Side-chain substitutions in a minibinder against a Trichocoleus DUF4347 domain-containing protein

Target sequence: MTATLQKAPAASLTFSASAASREIVFIDPAVTDYPDLVTGVRSGVEVVVLEAMADGVEQISSVLAQRHNLTAVHVVSHGSPGRVQLGTSELSLETIDRYSWELQAWAESLTNTAELLIYGCEVAKDDRGWVFVNMVHSLTGANVADSPLSRLTDSN

Starting binder sequence: MTIDEDFELIESLIKGGRFEDAIEAIYLAYKKIKSDPSLSDAERARYIQMVKEAMDMFAIYHRLLN

Predicted complex (target, then binder):
Amino acid sequence: MTATLQKAPAASLTFSASAASREIVFIDPAVTDYPDLVTGVRSGVEVVVLEAMADGVEQISSVLAQRHNLTAVHVVSHGSPGRVQLGTSELSLETIDRYSWELQAWAESLTNTAELLIYGCEVAKDDRGWVFVNMVHSLTGANVADSPLSRLTDSN
Amino acid sequence: MTIDEDFELIESLIKGGRFEDAIEAIYLAYKKIKSDPSLSDAERARYIQMVKEAMDMFAIYHRLLN
């Protein structure tokens, strides 16, 4: 008769599946009254103010490289159709080929359905805006759109 | 180069995986389309549609080759 009772009481390993949105906003300090925007961002969104005297695309890339599974990236900047002003740099139809590597690397920090939302300008307007946002979409994998500030400041 | 020849180049660059060069070529074609006073409204709209089709092809090939 061999009965071996060796089992310790089972320790339950509980895994919580994260369903929480992970969101970050980059605010260009050239935006008028940006400190009011910083205080107005809804809870649950990480806030980063860009340094005015450095390349903004490189700054965004450096921060995103330290994040994972972002569901939304928000950008508050000056701009126009197909143009976004970011620190000392411009992301636009004229410059996007110089930032192709950086934009492709952003995809590694994003979920498959992540949004890239751009505020305070009409970046997606006209055929110029459409071409630009589709280039950014193709490089980053993010769903790119203009957004009203209420998306960033209102709870839910 | 004519605008039609621009699109032939764009297609070749995309299919060849030359994506940075393709982005530049698409931009130059777009700029030429927007600034050419000899195009009628209908011709300009057709070329803008061709830019959109090139962007669709770009997205497909970029995903496949990366």

The site on the Trichocoleus DUF4347 protein spanned two helical stretches, Ile96 to Gln104 and Asp127 to Leu139, together with the loop residues Leu93 and Glu94. The 66-residue binder faced it with its second and third helices. All structures and binding effects described here were computed, and experiments would be needed to confirm them. Each step modified the current lead, the best design up to that point, and was compared with it.

Step 1. Binder Lys52, which lay against target Trp130 from the third helix, was changed to Thr. The predicted grip on the target tightened greatly, and the variant became the current lead. Thr52 still touched Trp130, but the binder shifted: its Ile23 traded target Met135 for Leu93, its Tyr27 reached Asp127, and its Glu20 left Ser100 to approach Asp97. The shorter side chain may have allowed a better overall fit.

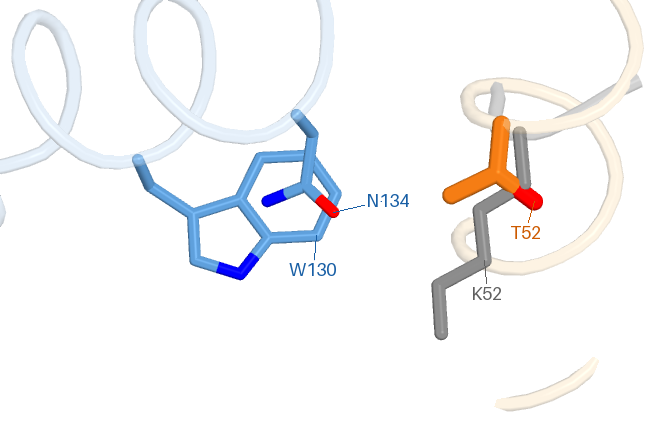
Lys52 to Thr near target Trp130 and Asn134, with the old binder laid onto the new pose, the old side chain gray, the new one orange and target residues blue. These views use one predicted model apiece and draw its polar contacts as dashes; the text counts only contacts that most of the models share.

Step 2. Binder Arg63, in contact with target Gln104, was changed to Tyr. The variant was predicted to keep about the same affinity and was not adopted. Tyr63 met target Trp101 instead, apparently exchanging one peripheral contact for another of similar value.

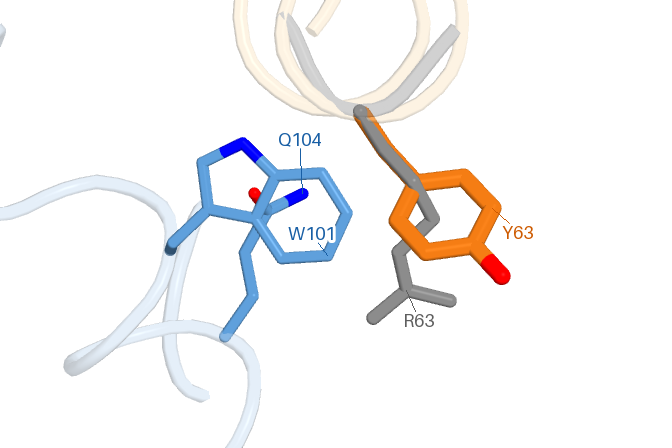
Arg63 to Tyr, with target Trp101 and Gln104.

Step 3. Binder Val51, another neighbor of target Trp130, was changed to Ala. In silico, affinity was on par with that of the current lead, which was retained. Ala51 still reached Trp130, and binder Met55 moved from target Val131 to the same ring, perhaps compensating for the lost methyl groups.

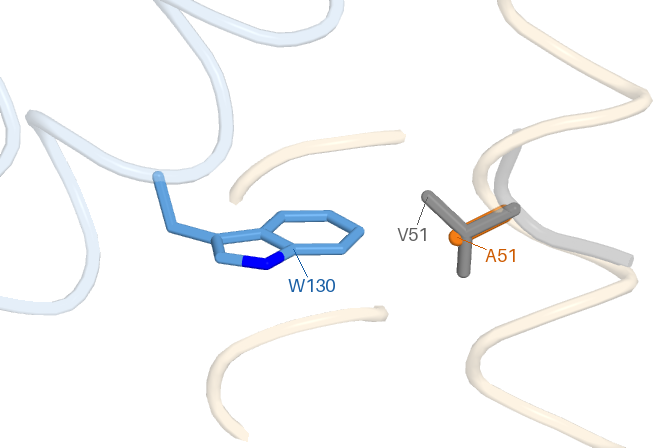
Val51 to Ala, beside target Trp130.

Step 4. Two binder substitutions were combined: Ile48 to Val, against target Trp130, and Arg63 to Lys, against target Gln104. Given this pair, the model expected improved binding, and both were carried forward. Val48 stayed on Trp130, Lys63 only grazed Gln104, and binder Tyr27 added contacts with target Leu93 and Val131. Better seating of that tyrosine may have helped, but neither substitution could be credited individually.

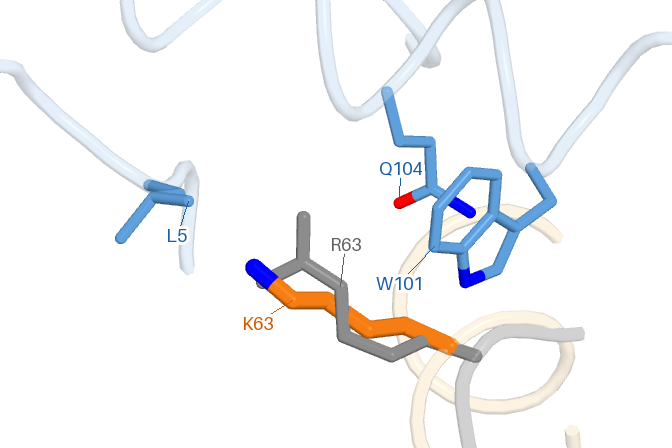
Arg63 to Lys, with target Leu5, Trp101 and Gln104.

Step 5. Binder Met55, which rested on target Val131, Asn134 and Met135, was changed to Ala. Once this substitution was introduced, the modelled interaction weakened sharply, and the current lead stood. No reliable pose emerged. Alanine probably left this largely nonpolar patch poorly covered while offering no polar group in return.

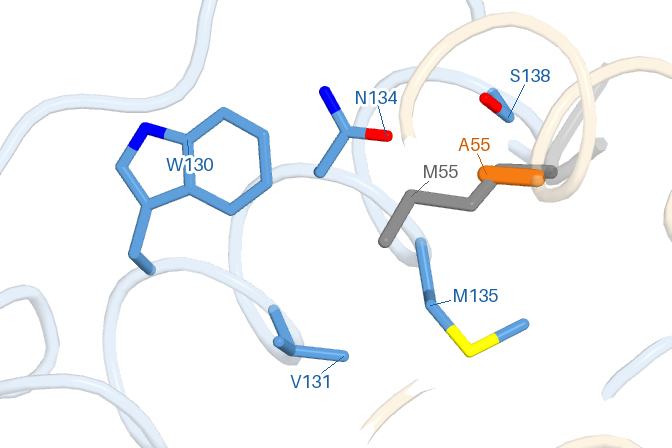
Met55 to Ala, with target Trp130, Val131, Asn134, Met135 and Ser138.

Step 6. Binder Glu20, whose negative charge lay against that of target Asp97 on the second helix's side of the interface, was changed to Arg. The computed grip tightened, making this variant the current lead. Arg20 packed against Asp97 without forming a salt bridge, and binder His62 lost a hydrogen bond to that aspartate. Relief of charge repulsion was the likely benefit.

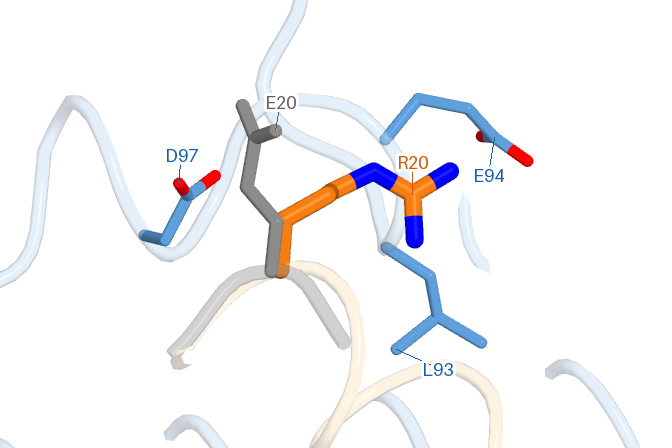
Glu20 to Arg, with target Leu93, Glu94 and Asp97.

Step 7. Binder Ile23, which touched target Leu93, Ile96 and Asp97, was changed to Val, while binder Lys63, barely reaching target Gln104, was changed to Phe. The variant lost much predicted affinity and was set aside. Val23 no longer reached Asp97, and Phe63 contacted Trp101 and Gln104. Since an aromatic residue at position 63 had been tolerated in step 2, shortening Ile23 was the more plausible cause, although it was not tested alone.

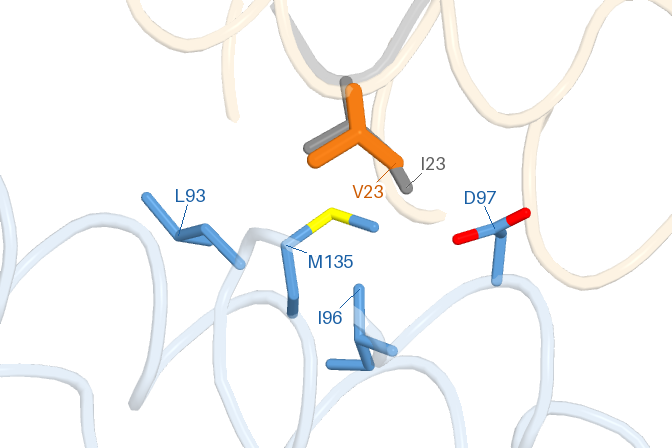
Ile23 to Val, with target Leu93, Ile96, Asp97 and Met135.

Step 8. The binder's second helix received Tyr27 to Glu and Tyr30 to Lys. Tyr27 had covered target Leu93, Asp127, Arg128 and Val131, and Tyr30 had covered Asp127, Trp130 and Val131. In silico, affinity fell far below that of the current lead, and neither substitution was kept. The variant could not be placed with confidence. Flexible, charged side chains presumably could not replace the broad packing surface of two rings, though their separate effects were unresolved.

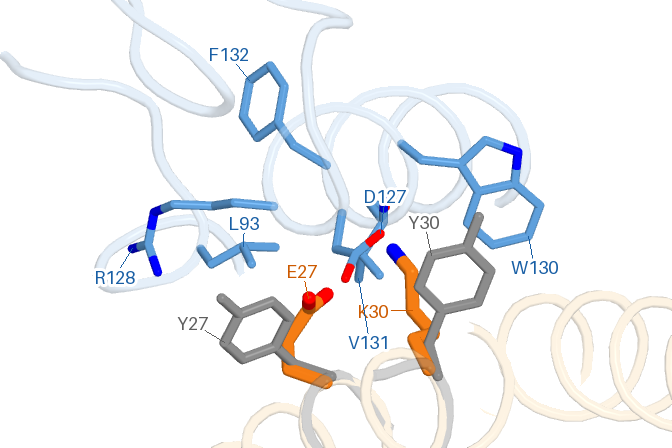
Tyr27 to Glu and Tyr30 to Lys, laid onto the earlier design's pose, with target Leu93, Asp127, Arg128, Trp130, Val131 and Phe132.

Step 9. Binder Tyr27, with the same partners, was changed to Arg, and binder Val51, against target Trp130, to Ile. The model expected diminished binding from this pair, so the current lead remained. Ile51 preserved the Trp130 contact, whereas Arg27 packed only against target Leu93 and brought its positive charge near Arg128. Lost ring packing and repulsion offered a likely explanation, but a contribution from Ile51 could not be excluded.

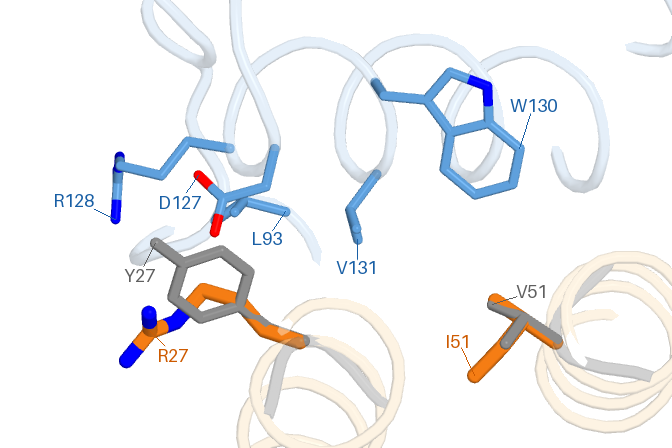
Tyr27 to Arg and Val51 to Ile, with target Leu93, Asp127, Arg128, Trp130 and Val131.

Step 10. Binder Met55 to Ala was tested again, now in the presence of Arg20, with the methionine still on target Val131, Asn134 and Met135. With alanine in place, the predicted interaction weakened, and the variant was dropped. This time a pose was obtained, in which Ala55 touched only Met135, consistent with an underfilled patch.

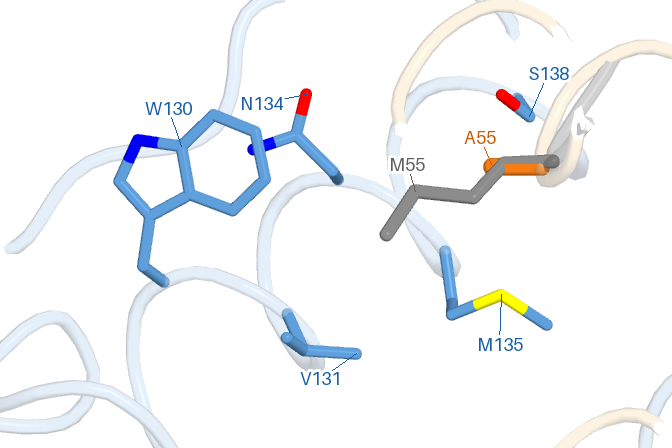
Met55 to Ala in the Arg20 binder, with target Trp130, Val131, Asn134, Met135 and Ser138.

Step 11. The binder's terminal loop residue Asn66, which touched target Trp101, was changed to Met. The modelled grip loosened markedly, and Asn66 was retained. Met66 also lay against Trp101, so the contacts did not explain the loss.

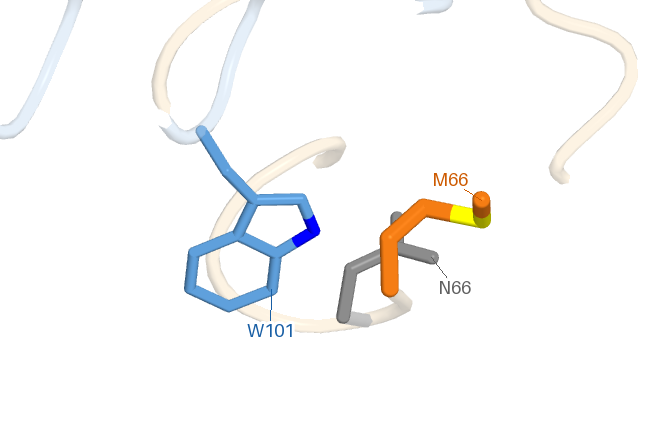
Asn66 to Met, beside target Trp101.

Step 12. Binder Met55, on target Val131, Asn134 and Met135, was changed to Ser. The variant roughly kept its computed affinity and did not displace the current lead. Ser55 and binder Thr52 each hydrogen-bonded to target Asn134, and the backbone of binder Asp56 bonded to Ser138. Binder Tyr27 lost Val131, and Thr52 lost Trp130. The new polar contacts apparently offset the lost packing, an exchange unavailable to alanine, which lacks a hydroxyl.

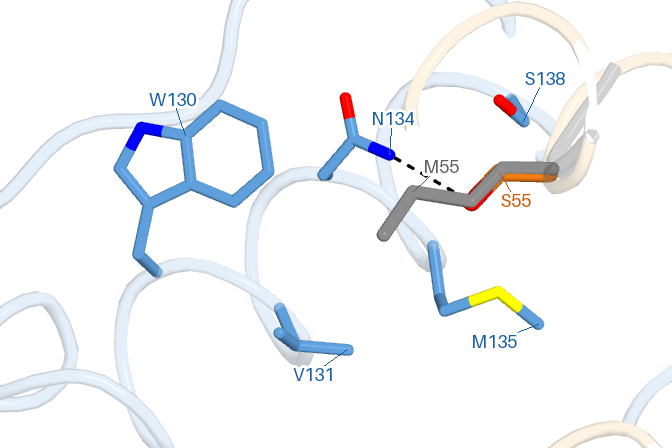
Met55 to Ser, with target Trp130, Val131, Asn134, Met135 and Ser138.

Step 13. Binder Phe58, which contacted target Asp97, Met135 and Leu139 from the third helix, was changed to Tyr. In silico, affinity improved, and the variant became the current lead. Tyr58 gave up Asp97 but stayed on Met135 and Leu139 and hydrogen-bonded to target Ser100. Binder His62 exchanged a bond to the Asp97 backbone for packing against Trp101. The hydroxyl probably helped by adding a polar anchor while the ring preserved the nonpolar contacts.

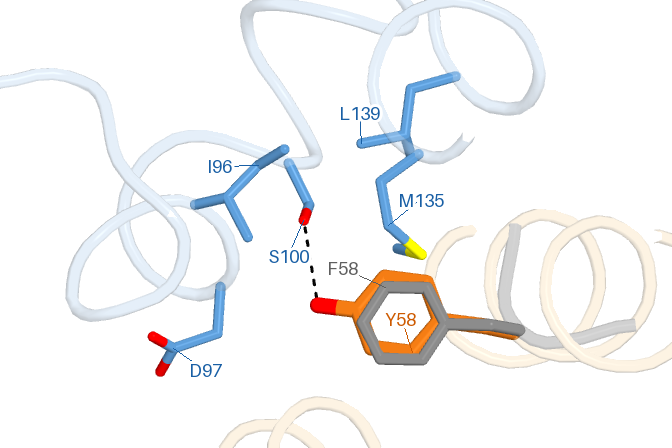
Phe58 to Tyr, with target Ile96, Asp97, Ser100, Met135 and Leu139.

Step 14. Binder Phe19, only marginally in contact with target Asp97, was changed to Val. Given this substitution, the model expected greatly diminished binding, and it was not kept. Val19 was equally marginal, but other contacts rearranged: binder Ile23, Lys31 and Met55 lost target Leu93, Asp127 and Val131, respectively, while new ones formed with Trp130, Gln104 and Trp101. Phe19 may have supported the second helix, where β-branched valine is also less favorable.

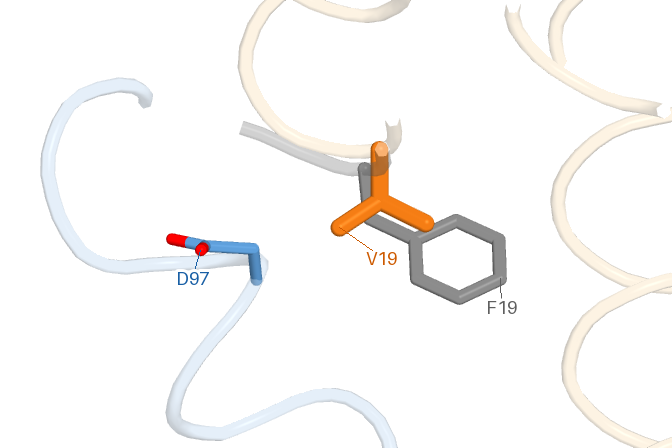
Phe19 to Val, near target Asp97.

Step 15. Binder Tyr30, against target Asp127, Trp130 and Val131, was changed to Arg. Once it was introduced, the computed interaction weakened substantially, leaving the current lead in place. Arg30 still touched Trp130 and Val131 and formed a salt bridge with Asp127, as did binder Arg20 with Asp97. However, binder Tyr27 and Met55 both lost Val131. Salt bridges seemed a poor replacement for close packing around this valine.

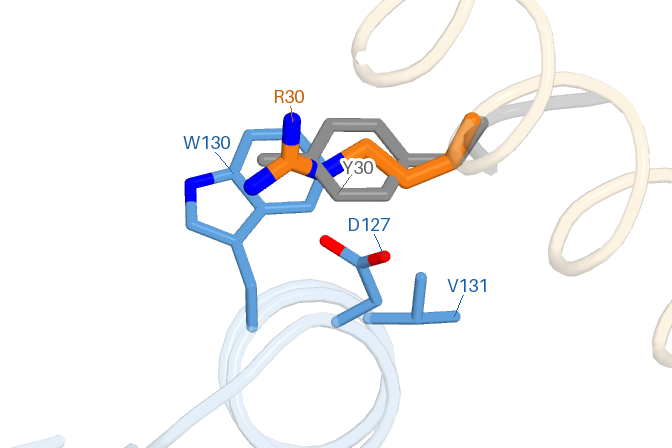
Tyr30 to Arg, with target Asp127, Trp130 and Val131.

Step 16. Binder Arg20, against target Asp97, was returned to Glu. The predicted grip loosened, and Arg20 was retained. Glu20 again placed a negative charge beside Asp97, while binder His62 lost Trp101 and binder Ala59 lost its backbone hydrogen bond to Gln104. This reversal supported the charge interpretation of step 6.

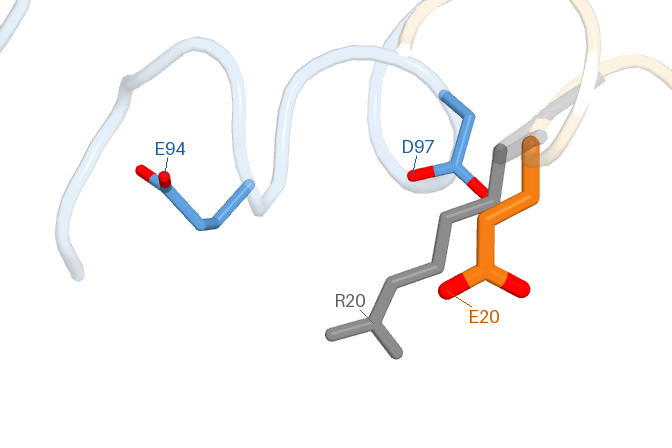
Arg20 to Glu, with target Glu94 and Asp97.

The best design overall came from step 13 and carried Glu20 to Arg, Ile48 to Val, Lys52 to Thr, Phe58 to Tyr and Arg63 to Lys. It was predicted to bind far better than the starting binder, with a confidently modelled interface.

Final binder sequence: MTIDEDFELIESLIKGGRFRDAIEAIYLAYKKIKSDPSLSDAERARYVQMVTEAMDMYAIYHKLLN

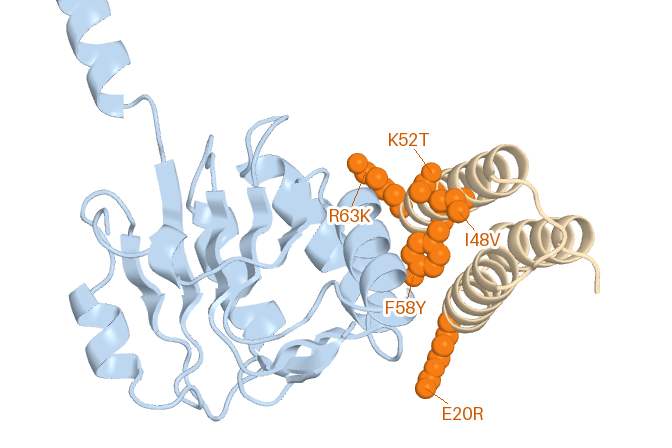
The whole final complex, with the target pale blue, the binder pale orange and side chains that differ from the start shown as orange spheres.

The predictions favored broad packing across the target's Leu93, Trp130, Val131, Met135 and Leu139. On the binder's second helix, this meant tyrosines at positions 27 and 30, probably the full length of Ile23, and arginine rather than glutamate at position 20, facing target Asp97. On the third helix, compact Val48, Val51 and Thr52 suited target Trp130, with alanine tolerated at 51. Position 55 called for either methionine's packing or serine's hydrogen bond to target Asn134. Position 58 was best served by tyrosine, which covered target Met135 and Leu139 while bonding to Ser100.

The predictions disfavored alanine at binder position 55, valine in place of Phe19 and methionine in place of Asn66. Every variant that replaced Tyr27 or Tyr30 with a charged residue also fared worse, even when it gained a salt bridge.